The target is a Tsi6 family immunity protein from an unclassified Microbulbifer.

Target sequence: MNYSDVEDCADRALEAVVGLESKHGKSPVLESIKNQMIFVRDNARVGKNPVDELPDGKSFTFGILSSREFASPEELLVKEKLNRVARLLF

Starting nanobody, numbered sequentially along the chain: QVQLQESGGGLVQPGGSLRLSCAASGLSFFAVSMSWYRQAPGKERELVATTRYYSGATQYADSVKGRFTISRDNAKNTVSLQMNSLKPEDTAVYYCNLLVDDDLVLRDYWGQGTQVTVSS

Backbone model:
Amino acid sequence: MNYSDVEDCADRALEAVVGLESKHGKSPVLESIKNQMIFVRDNARVGKNPVDELPDGKSFTFGILSSREFASPEELLVKEKLNRVARLLF
Amino acid sequence: QVQLQESGGGLVQPGGSLRLSCAASGLSFFAVSMSWYRQAPGKERELVATTRYYSGATQYADSVKGRFTISRDNAKNTVSLQMNSLKPEDTAVYYCNLLVDDDLVLRDYWGQGTQVTVSS
């Protein structure tokens, strides 16, 4: 795992999600995705594999959340950024 | 404890209309989507319509497009299905489904179902 790439990719995805939030307002979906990107970025920043740092029984859900909730052209661009994070993690 | 209460089913003639409603209570975590599924005797349960919590956008099974409309009231945690131009093929038990993300654990909740019968 390239931790610098994971950190950068997660940070860019986070900025994009914040952009959606500023335009469309806060939602539990956007808040969850933001918190997941912060978790990924912060663990990668200190050289920890974010997947290994999740508590037992939990999984990242940002892929399913964005797949089900994002549909507009702007949202699909953010979904692609999230997909890039997933490819680096898995 | 999450509970889903469906209502609005019944017997109707072909070409008629019904409006189903589903109210969610006991939510301590956020919903991802609310959906309607149906199951006819001897068949697998199938997705009918879904609504997304963030965007409010909707999706429909091809067999119901143009006839059914899903809508929601976020203040009341209620989702409805307006069913117009009903056909005998729409006869089924209709189930409300709530998908939630419980702190990175995805969970499905199901109502008990409401019978819709379309018959002459």
């Amino acid at each position: 795992m390239n931790y610098s790439d994971v950190e950068d990719c997660a940070d860019r995805a986070l900025e994009a999600v914040v952009g959606l939030e500023s335009k469309h307002g806060k939602s539990p979906v956007l808040e969850s995705i933001k918190n997941q990107m912060i978790f990924v970025r912060d663990n990668a920043r200190v050289g920890k594999n974010p997947v290994d740092e999740l508590p037992d029984g939990k999984s990242f859900t940002f892929g399913i959340l964005s797949s089900r909730e994002f549909a507009s052209p702007e949202e699909l661009l953010v979904k692609e950024k999230l997909n890039r994070v997933a490819r680096l993690l898995f | 404890q999450v509970q889903l209460q469906e209502s609005g089913g019944g017997l109707v003639q072909p070409g008629g209309s019904l409006r189903l409603s589903c109210a969610a209570s006991g939510l301590s975590f956020f919903a991802v989507s609310m959906s309607w599924y149906r199951q006819a005797p001897g068949k697998e349960r199938e997705l009918v319509a879904t609504t997304r919590y963030y965007s409010g956008a909707t999706q429909y099974a091809d067999s119901v497009k143009g006839r059914f409309t899903i809508s929601r009231d976020n203040a009341k945690n209620t989702v409805s299905l307006q069913m117009n131009s009903l056909k005998p093929e729409d006869t089924a038990v209709y189930y409300c489904n709530l998908l939630v993300d419980d702190d990175l654990v995805l969970r499905d909740y199901w109502g008990q179902g409401t019978q819709v019968t379309v018959s002459s």

Every structure and every effect on binding described here comes from calculation, not from experiment.

What does V32M/S33K/Y53W/Y54W do to the nanobody's CDR1 and CDR2?

Prediction: Binding is reduced. In the starting template, Val32 rests against target Leu65, Arg68 and Glu69, while Tyr54 lies against target Val29, Leu30, Glu69, Phe70 and Glu75. Four larger side chains may crowd this surface, but the variant cannot be placed reliably, so the cause is uncertain.

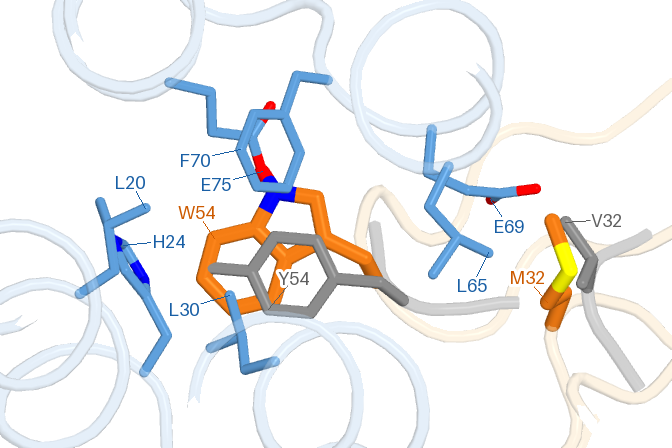
Y54W and V32M near target Leu30, Leu65, Glu69 and Phe70, with old side chains gray, new ones orange and target residues blue. Each close-up shows one of several predicted models, with close polar atoms joined by dashes; the text counts only contacts that most of the models share.

How does F30Y/S33R/Y54F/D101S, spread over all three CDRs, fare?

Prediction: The calculation disfavors it and gives no dependable binding geometry. The template's Phe30 touches nonpolar target Pro28, Val29 and Leu65, where a hydroxyl may be unwelcome, and its Asp101 hydrogen-bonds to target Thr61. No single substitution can be blamed.

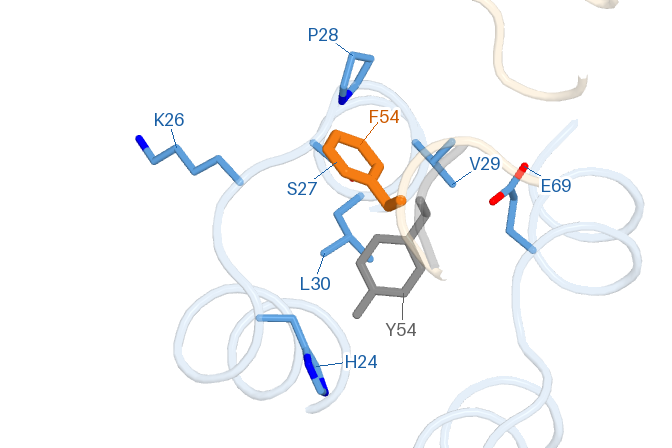
Y54F laid onto the template's pose, near target His24, Val29, Leu30 and Glu69.

What happens with Y54N alone, in CDR2?

Prediction: Binding is essentially unchanged. Asn54 gives up most of the ring's packing but hydrogen-bonds to target Ser27 and Glu75, and its backbone still bonds to target Glu69. Polar contacts apparently compensate for nonpolar ones. The template stays as it is.

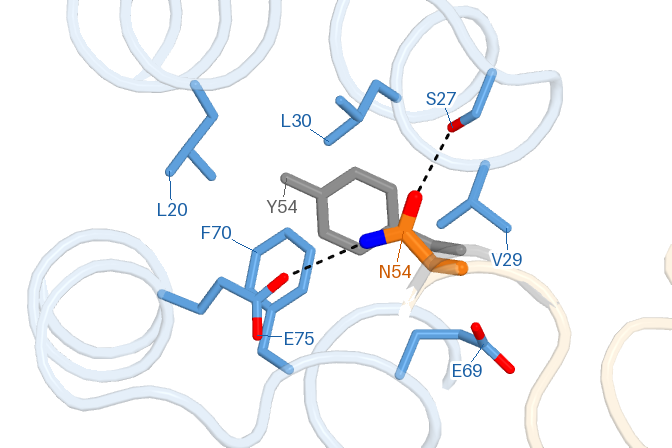
Y54N among target Ser27, Glu69 and Glu75.

And Y54L at the same position?

Prediction: It is tolerated, with no gain to carry forward. Leu54 meets target His24, Leu30 and Phe70 and keeps the backbone bond to target Glu69, although the binder loses some contact with target Arg68 and Lys58 elsewhere. This site seems to accept quite different side chains while that backbone bond holds.

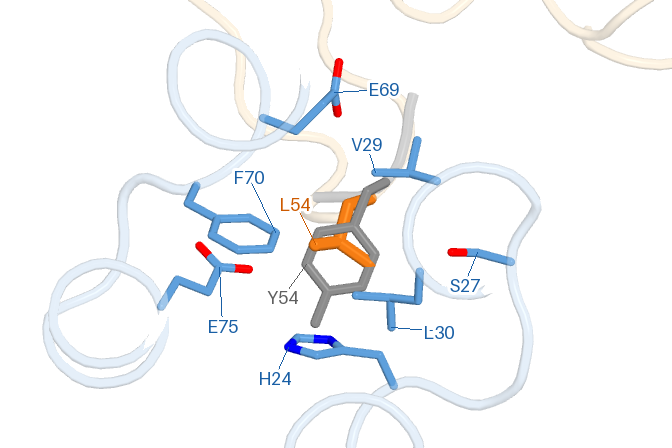
Y54L beside target His24, Leu30 and Phe70.

What comes of pairing CDR2 and CDR3 substitutions in R52N/L99F?

Prediction: Binding is improved, and this becomes the template. Asn52 keeps the arginine's hydrogen bond to the backbone of target Arg68, while removing a positive charge from beside that residue. Phe99 retains the leucine's contact with target Arg68 and also reaches target Ile64. Less repulsion or fuller packing could explain the gain, but this step cannot separate them.

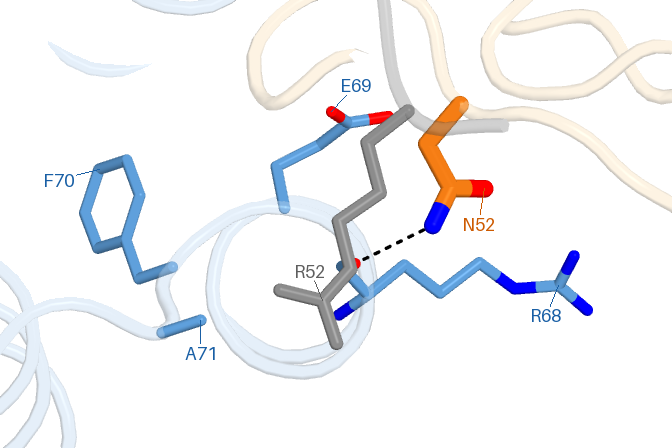
R52N next to target Arg68 and Glu69.

How does the template respond to Y53R/Y54F/F99L/D101Y?

Prediction: The set is severely damaging, and no trustworthy complex emerges. It removes the binder's Phe99 ring from target Ile64 and puts a bulky tyrosine where Asp101 bonded to target Thr61. Either could matter, as could the CDR2 substitutions.

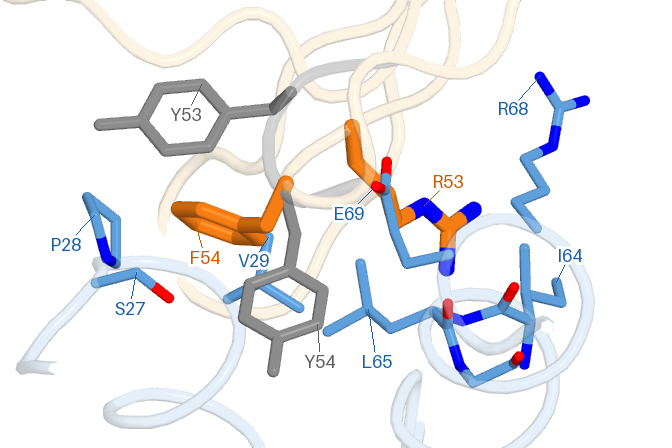
Y54F and Y53R laid onto the template's pose, near target Pro28, Val29 and Glu69.

What about V32L/Y53R/Y54F/A57I, in CDR1 and CDR2?

Prediction: This step is advantageous, and all four substitutions enter the template. Phe54 loses the tyrosine's hydrogen bond to target Glu75 but adds target His24 and Ser27 to its packing. Arg53 keeps the contact with target Pro28 and the backbone bond to target Glu69. Leu32 touches only target Leu65, Ile57 grazes target Ala71, and binder Ser33 loses a hydrogen bond to target Arg68.

Credit cannot be divided among the four. Since Y53R/Y54F also appears in the previous step, F99L or D101Y is the likelier cause of that loss.

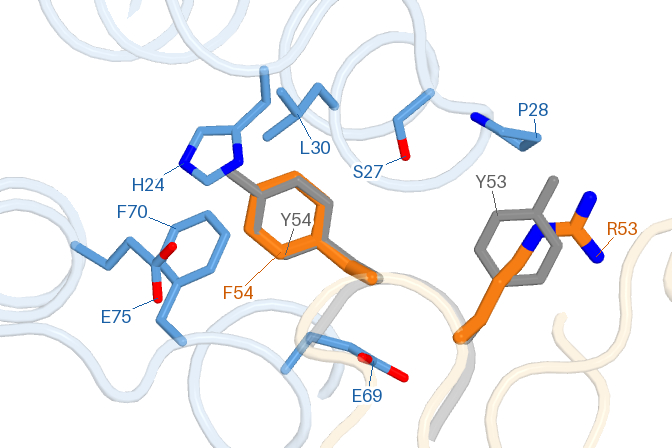
Y54F and Y53R with target His24, Ser27, Pro28, Leu30 and Glu69.

What is the effect of S55T/D103W/L104S/V105I, mostly in CDR3?

Prediction: Binding is sharply reduced, and the model finds no convincing placement. In the template, Asp103 forms a salt bridge with target Lys58, Val105 leans on the same lysine, and Leu104 fits against target Gln36, Lys58 and Thr61. Losing both the charge and the leucine plausibly loosens this loop.

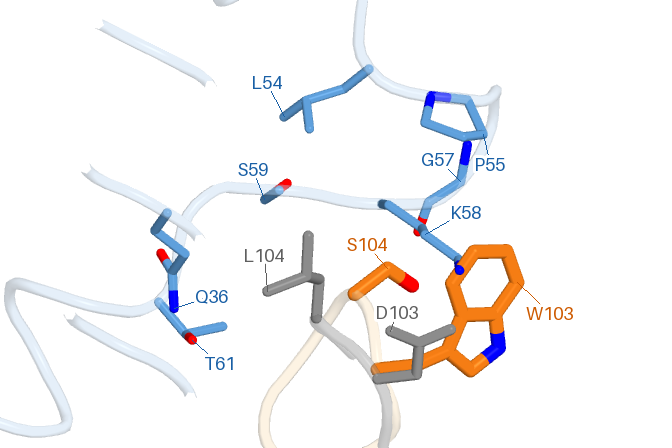
L104S and D103W laid onto the template's pose, near target Gln36, Lys58 and Ser59.

Where does F54W/F99L/L104K/L106I lead?

Prediction: The calculation strongly disfavors it. The nanobody shifts to another surface, with Trp54 just brushing target Asp8 and Asp11, and Ile106 against target Cys9, Arg12 and Arg84. All four replaced residues packed at the original site, so the move probably reflects the loss of that fit.

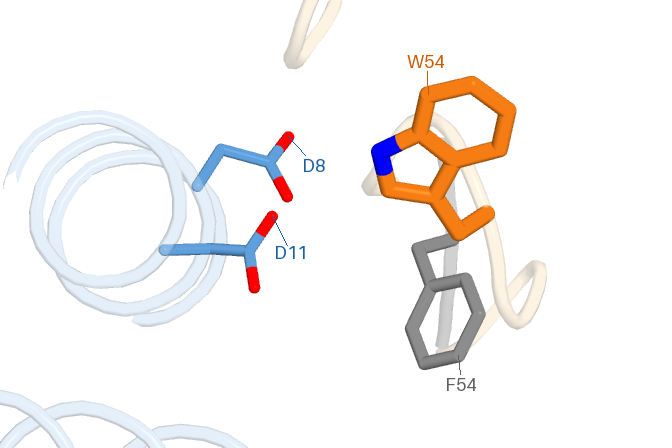
F54W near target Asp8 and Asp11, with the old binder laid onto the new pose.

How is F30I/S33L/R53A/D103G received?

Prediction: It is highly damaging, leaving the binding geometry unresolved. The template's Phe30 and Arg53 both contact target Pro28, and Gly103 cannot form a salt bridge with target Lys58. Trimming side chains in separate regions may remove too much support at once.

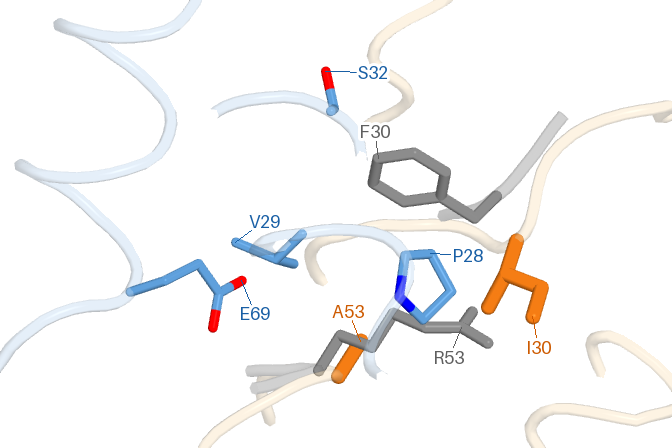
F30I and R53A laid onto the template's pose, beside target Pro28, Val29, Ser32 and Glu69.

What follows from L32V/N52R/D103S/V105T, which restores two starting residues?

Prediction: Binding is greatly reduced. Val32 makes no consistent contact where the leucine reached target Leu65, and Arg52 returns a positive charge to the vicinity of target Arg68, with the same contacts as the asparagine. Ser103 and Thr105 hydrogen-bond to target Lys58, but the salt bridge is gone. Neutral bonds may be a poor replacement, though the other substitutions could contribute.

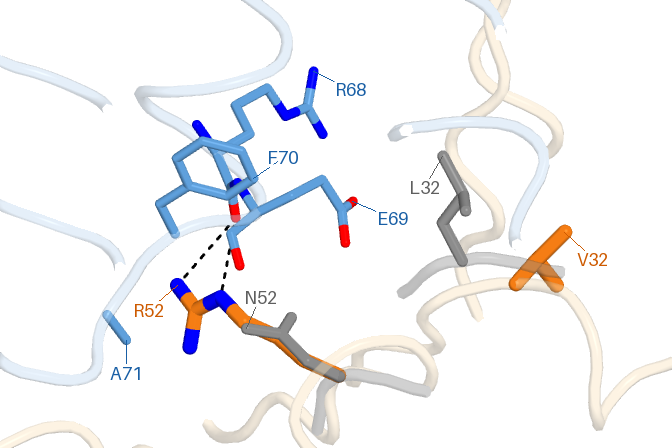
N52R and L32V, with target Arg68 and Glu69 drawn and the old binder laid onto the new pose.

What does I57L/F99Y/D103E/L104Y do?

Prediction: It is strongly disfavored, and the contacts do not explain why. Tyr99 still meets target Ile64 and Arg68, Glu103 keeps the salt bridge to target Lys58, and Tyr104 retains the backbone bond to target Ser59 while reaching target Leu54. Similar contacts evidently do not guarantee a similar predicted fit.

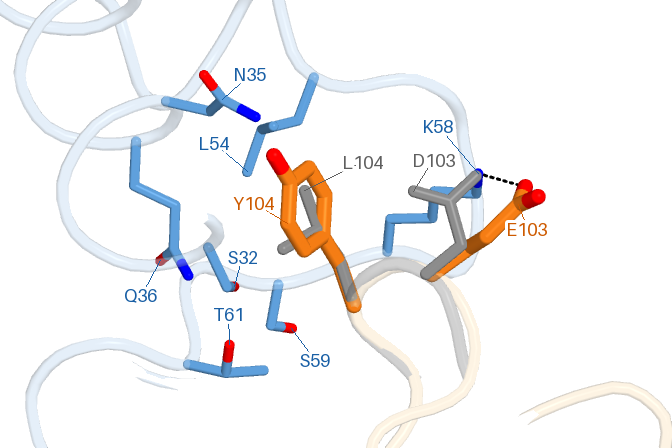
L104Y and D103E near target Gln36, Leu54, Lys58 and Ser59.

How does L106V behave on its own in CDR3?

Prediction: Binding is reduced. Val106 touches target Thr61 and Ile64 as the leucine does. Elsewhere, binder Asp101 gains target Leu65, but Phe30 loses target Val29 and Ser32, and Phe54 loses its packing against target Glu69. The shorter side chain may alter how the whole nanobody sits.

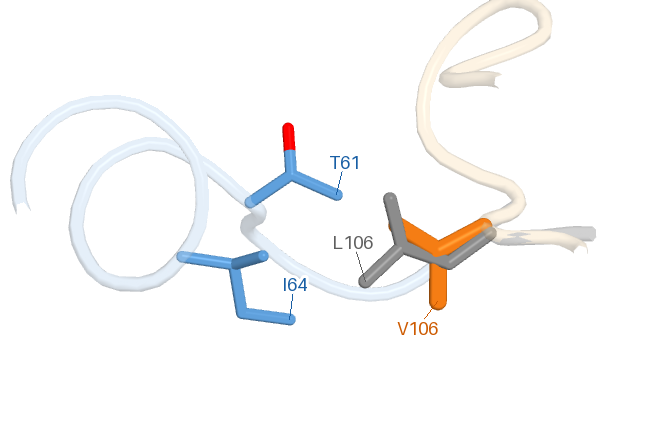
L106V against target Thr61 and Ile64.

What results from S33H/F54Q/D101P/L106N?

Prediction: These substitutions are very damaging, and no reliable pose is found. Polar side chains replace the binder's Phe54 and Leu106, the latter beside nonpolar target Ile64. Proline cannot reproduce the Asp101 hydrogen bond to target Thr61 and may bend CDR3. Since asparagine is tolerated at binder position 54 earlier, polarity there is not an obvious culprit.

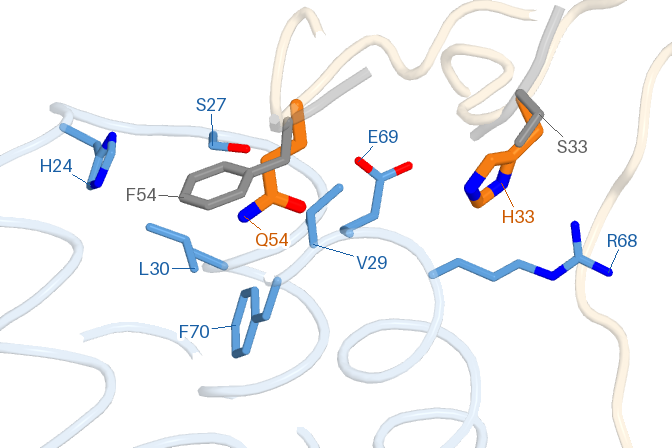
F54Q and S33H laid onto the template's pose, near target Leu30, Arg68, Glu69 and Phe70.

What about F99W by itself?

Prediction: The calculation disfavors it. Trp99 stays against target Arg68 but loses target Ile64, while binder Phe30 and Arg53 lose contact with target Ser32 and Pro28, respectively. The larger ring seems to fit less well than phenylalanine between the two target side chains.

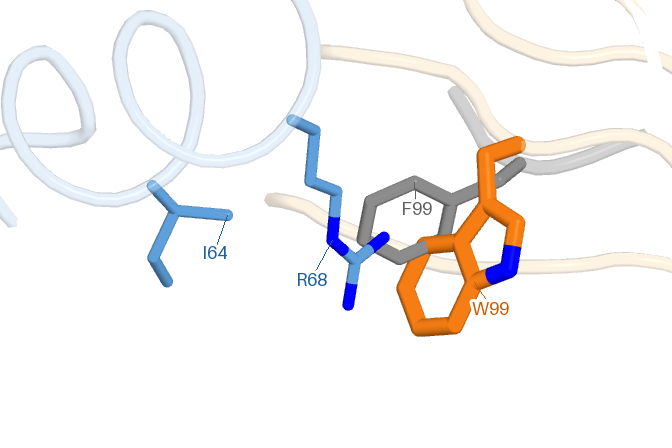
F99W with target Ile64 and Arg68.

How does CDR1 take F30L/S33N?

Prediction: Binding is reduced. Leu30 keeps target Pro28 and Val29 but no longer reaches target Ser32, and Asn33 only skims target Arg68 and Glu69. The smaller nonpolar surface at binder position 30 is a plausible cause, although it is not tested alone.

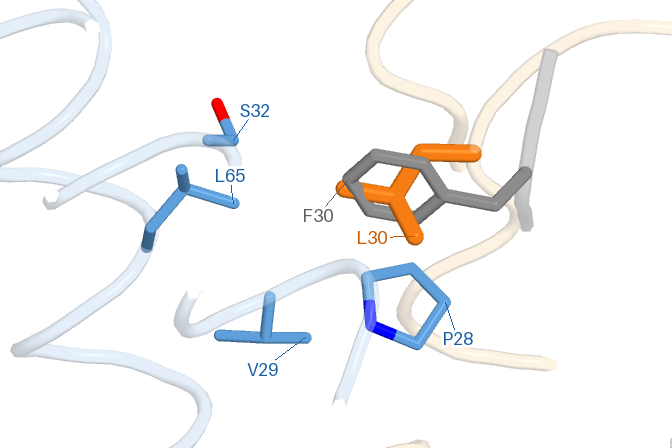
F30L near target Pro28, Val29, Ser32 and Leu65.

What does F29G do in CDR1?

Prediction: It is advantageous and joins the template. Neither Phe29 nor Gly29 of the binder makes lasting contact with the target, so the explanation is presumably indirect. Glycine may let the loop settle differently, since neighboring Phe30 now also touches target Leu65.

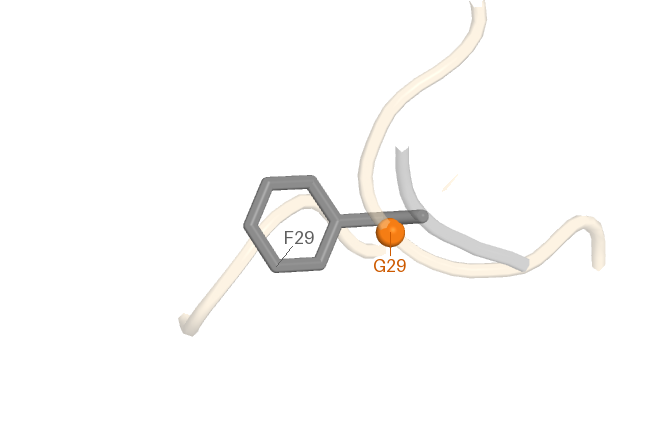
F29G, with no target residue close enough to be drawn.

Which design comes out best overall?

Prediction: The latest template, carrying F29G/V32L/R52N/Y53R/Y54F/A57I/L99F, is favored over the start by a wide margin, and its interface is modelled with confidence.

Final sequence: QVQLQESGGGLVQPGGSLRLSCAASGLSGFALSMSWYRQAPGKERELVATTNRFSGITQYADSVKGRFTISRDNAKNTVSLQMNSLKPEDTAVYYCNLFVDDDLVLRDYWGQGTQVTVSS

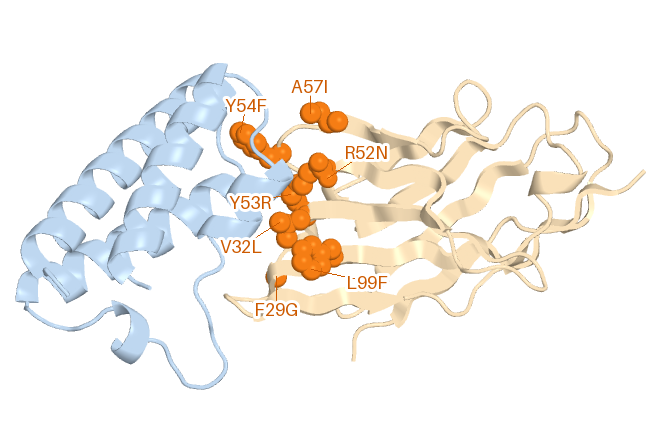
The whole final complex, with the target pale blue, the binder pale orange and side chains that differ from the start as orange spheres.

What does this target want from a binder?

Prediction: The calculations favor nonpolar packing on the target's helices, supported by backbone hydrogen bonds. In CDR1, that means Phe30 over target Pro28, Val29, Ser32 and Leu65, with Leu32 also on that leucine and glycine at binder position 29. In CDR2, Asn52 bonds to the backbone of target Arg68, and the backbone of binder residues 53 to 55 bonds to target Glu69. Phe54 fills the site around target His24, Leu30 and Phe70, though asparagine and leucine match tyrosine there in the starting design.

In CDR3, the favored arrangement has Phe99 against target Ile64 and Arg68, Asp101 bonded to target Thr61, and Asp103 paired with target Lys58. Leu104 sits by target Gln36 with its backbone bonded to target Ser59, and Leu106 covers target Thr61 and Ile64.

The clearest things to avoid are tryptophan at binder position 99 and valine at 106, each disfavored alone. Every variant that replaces binder Phe30, Ser33, Asp101, Asp103 or Leu104 is also disfavored, but always alongside other substitutions, so those warnings are less certain.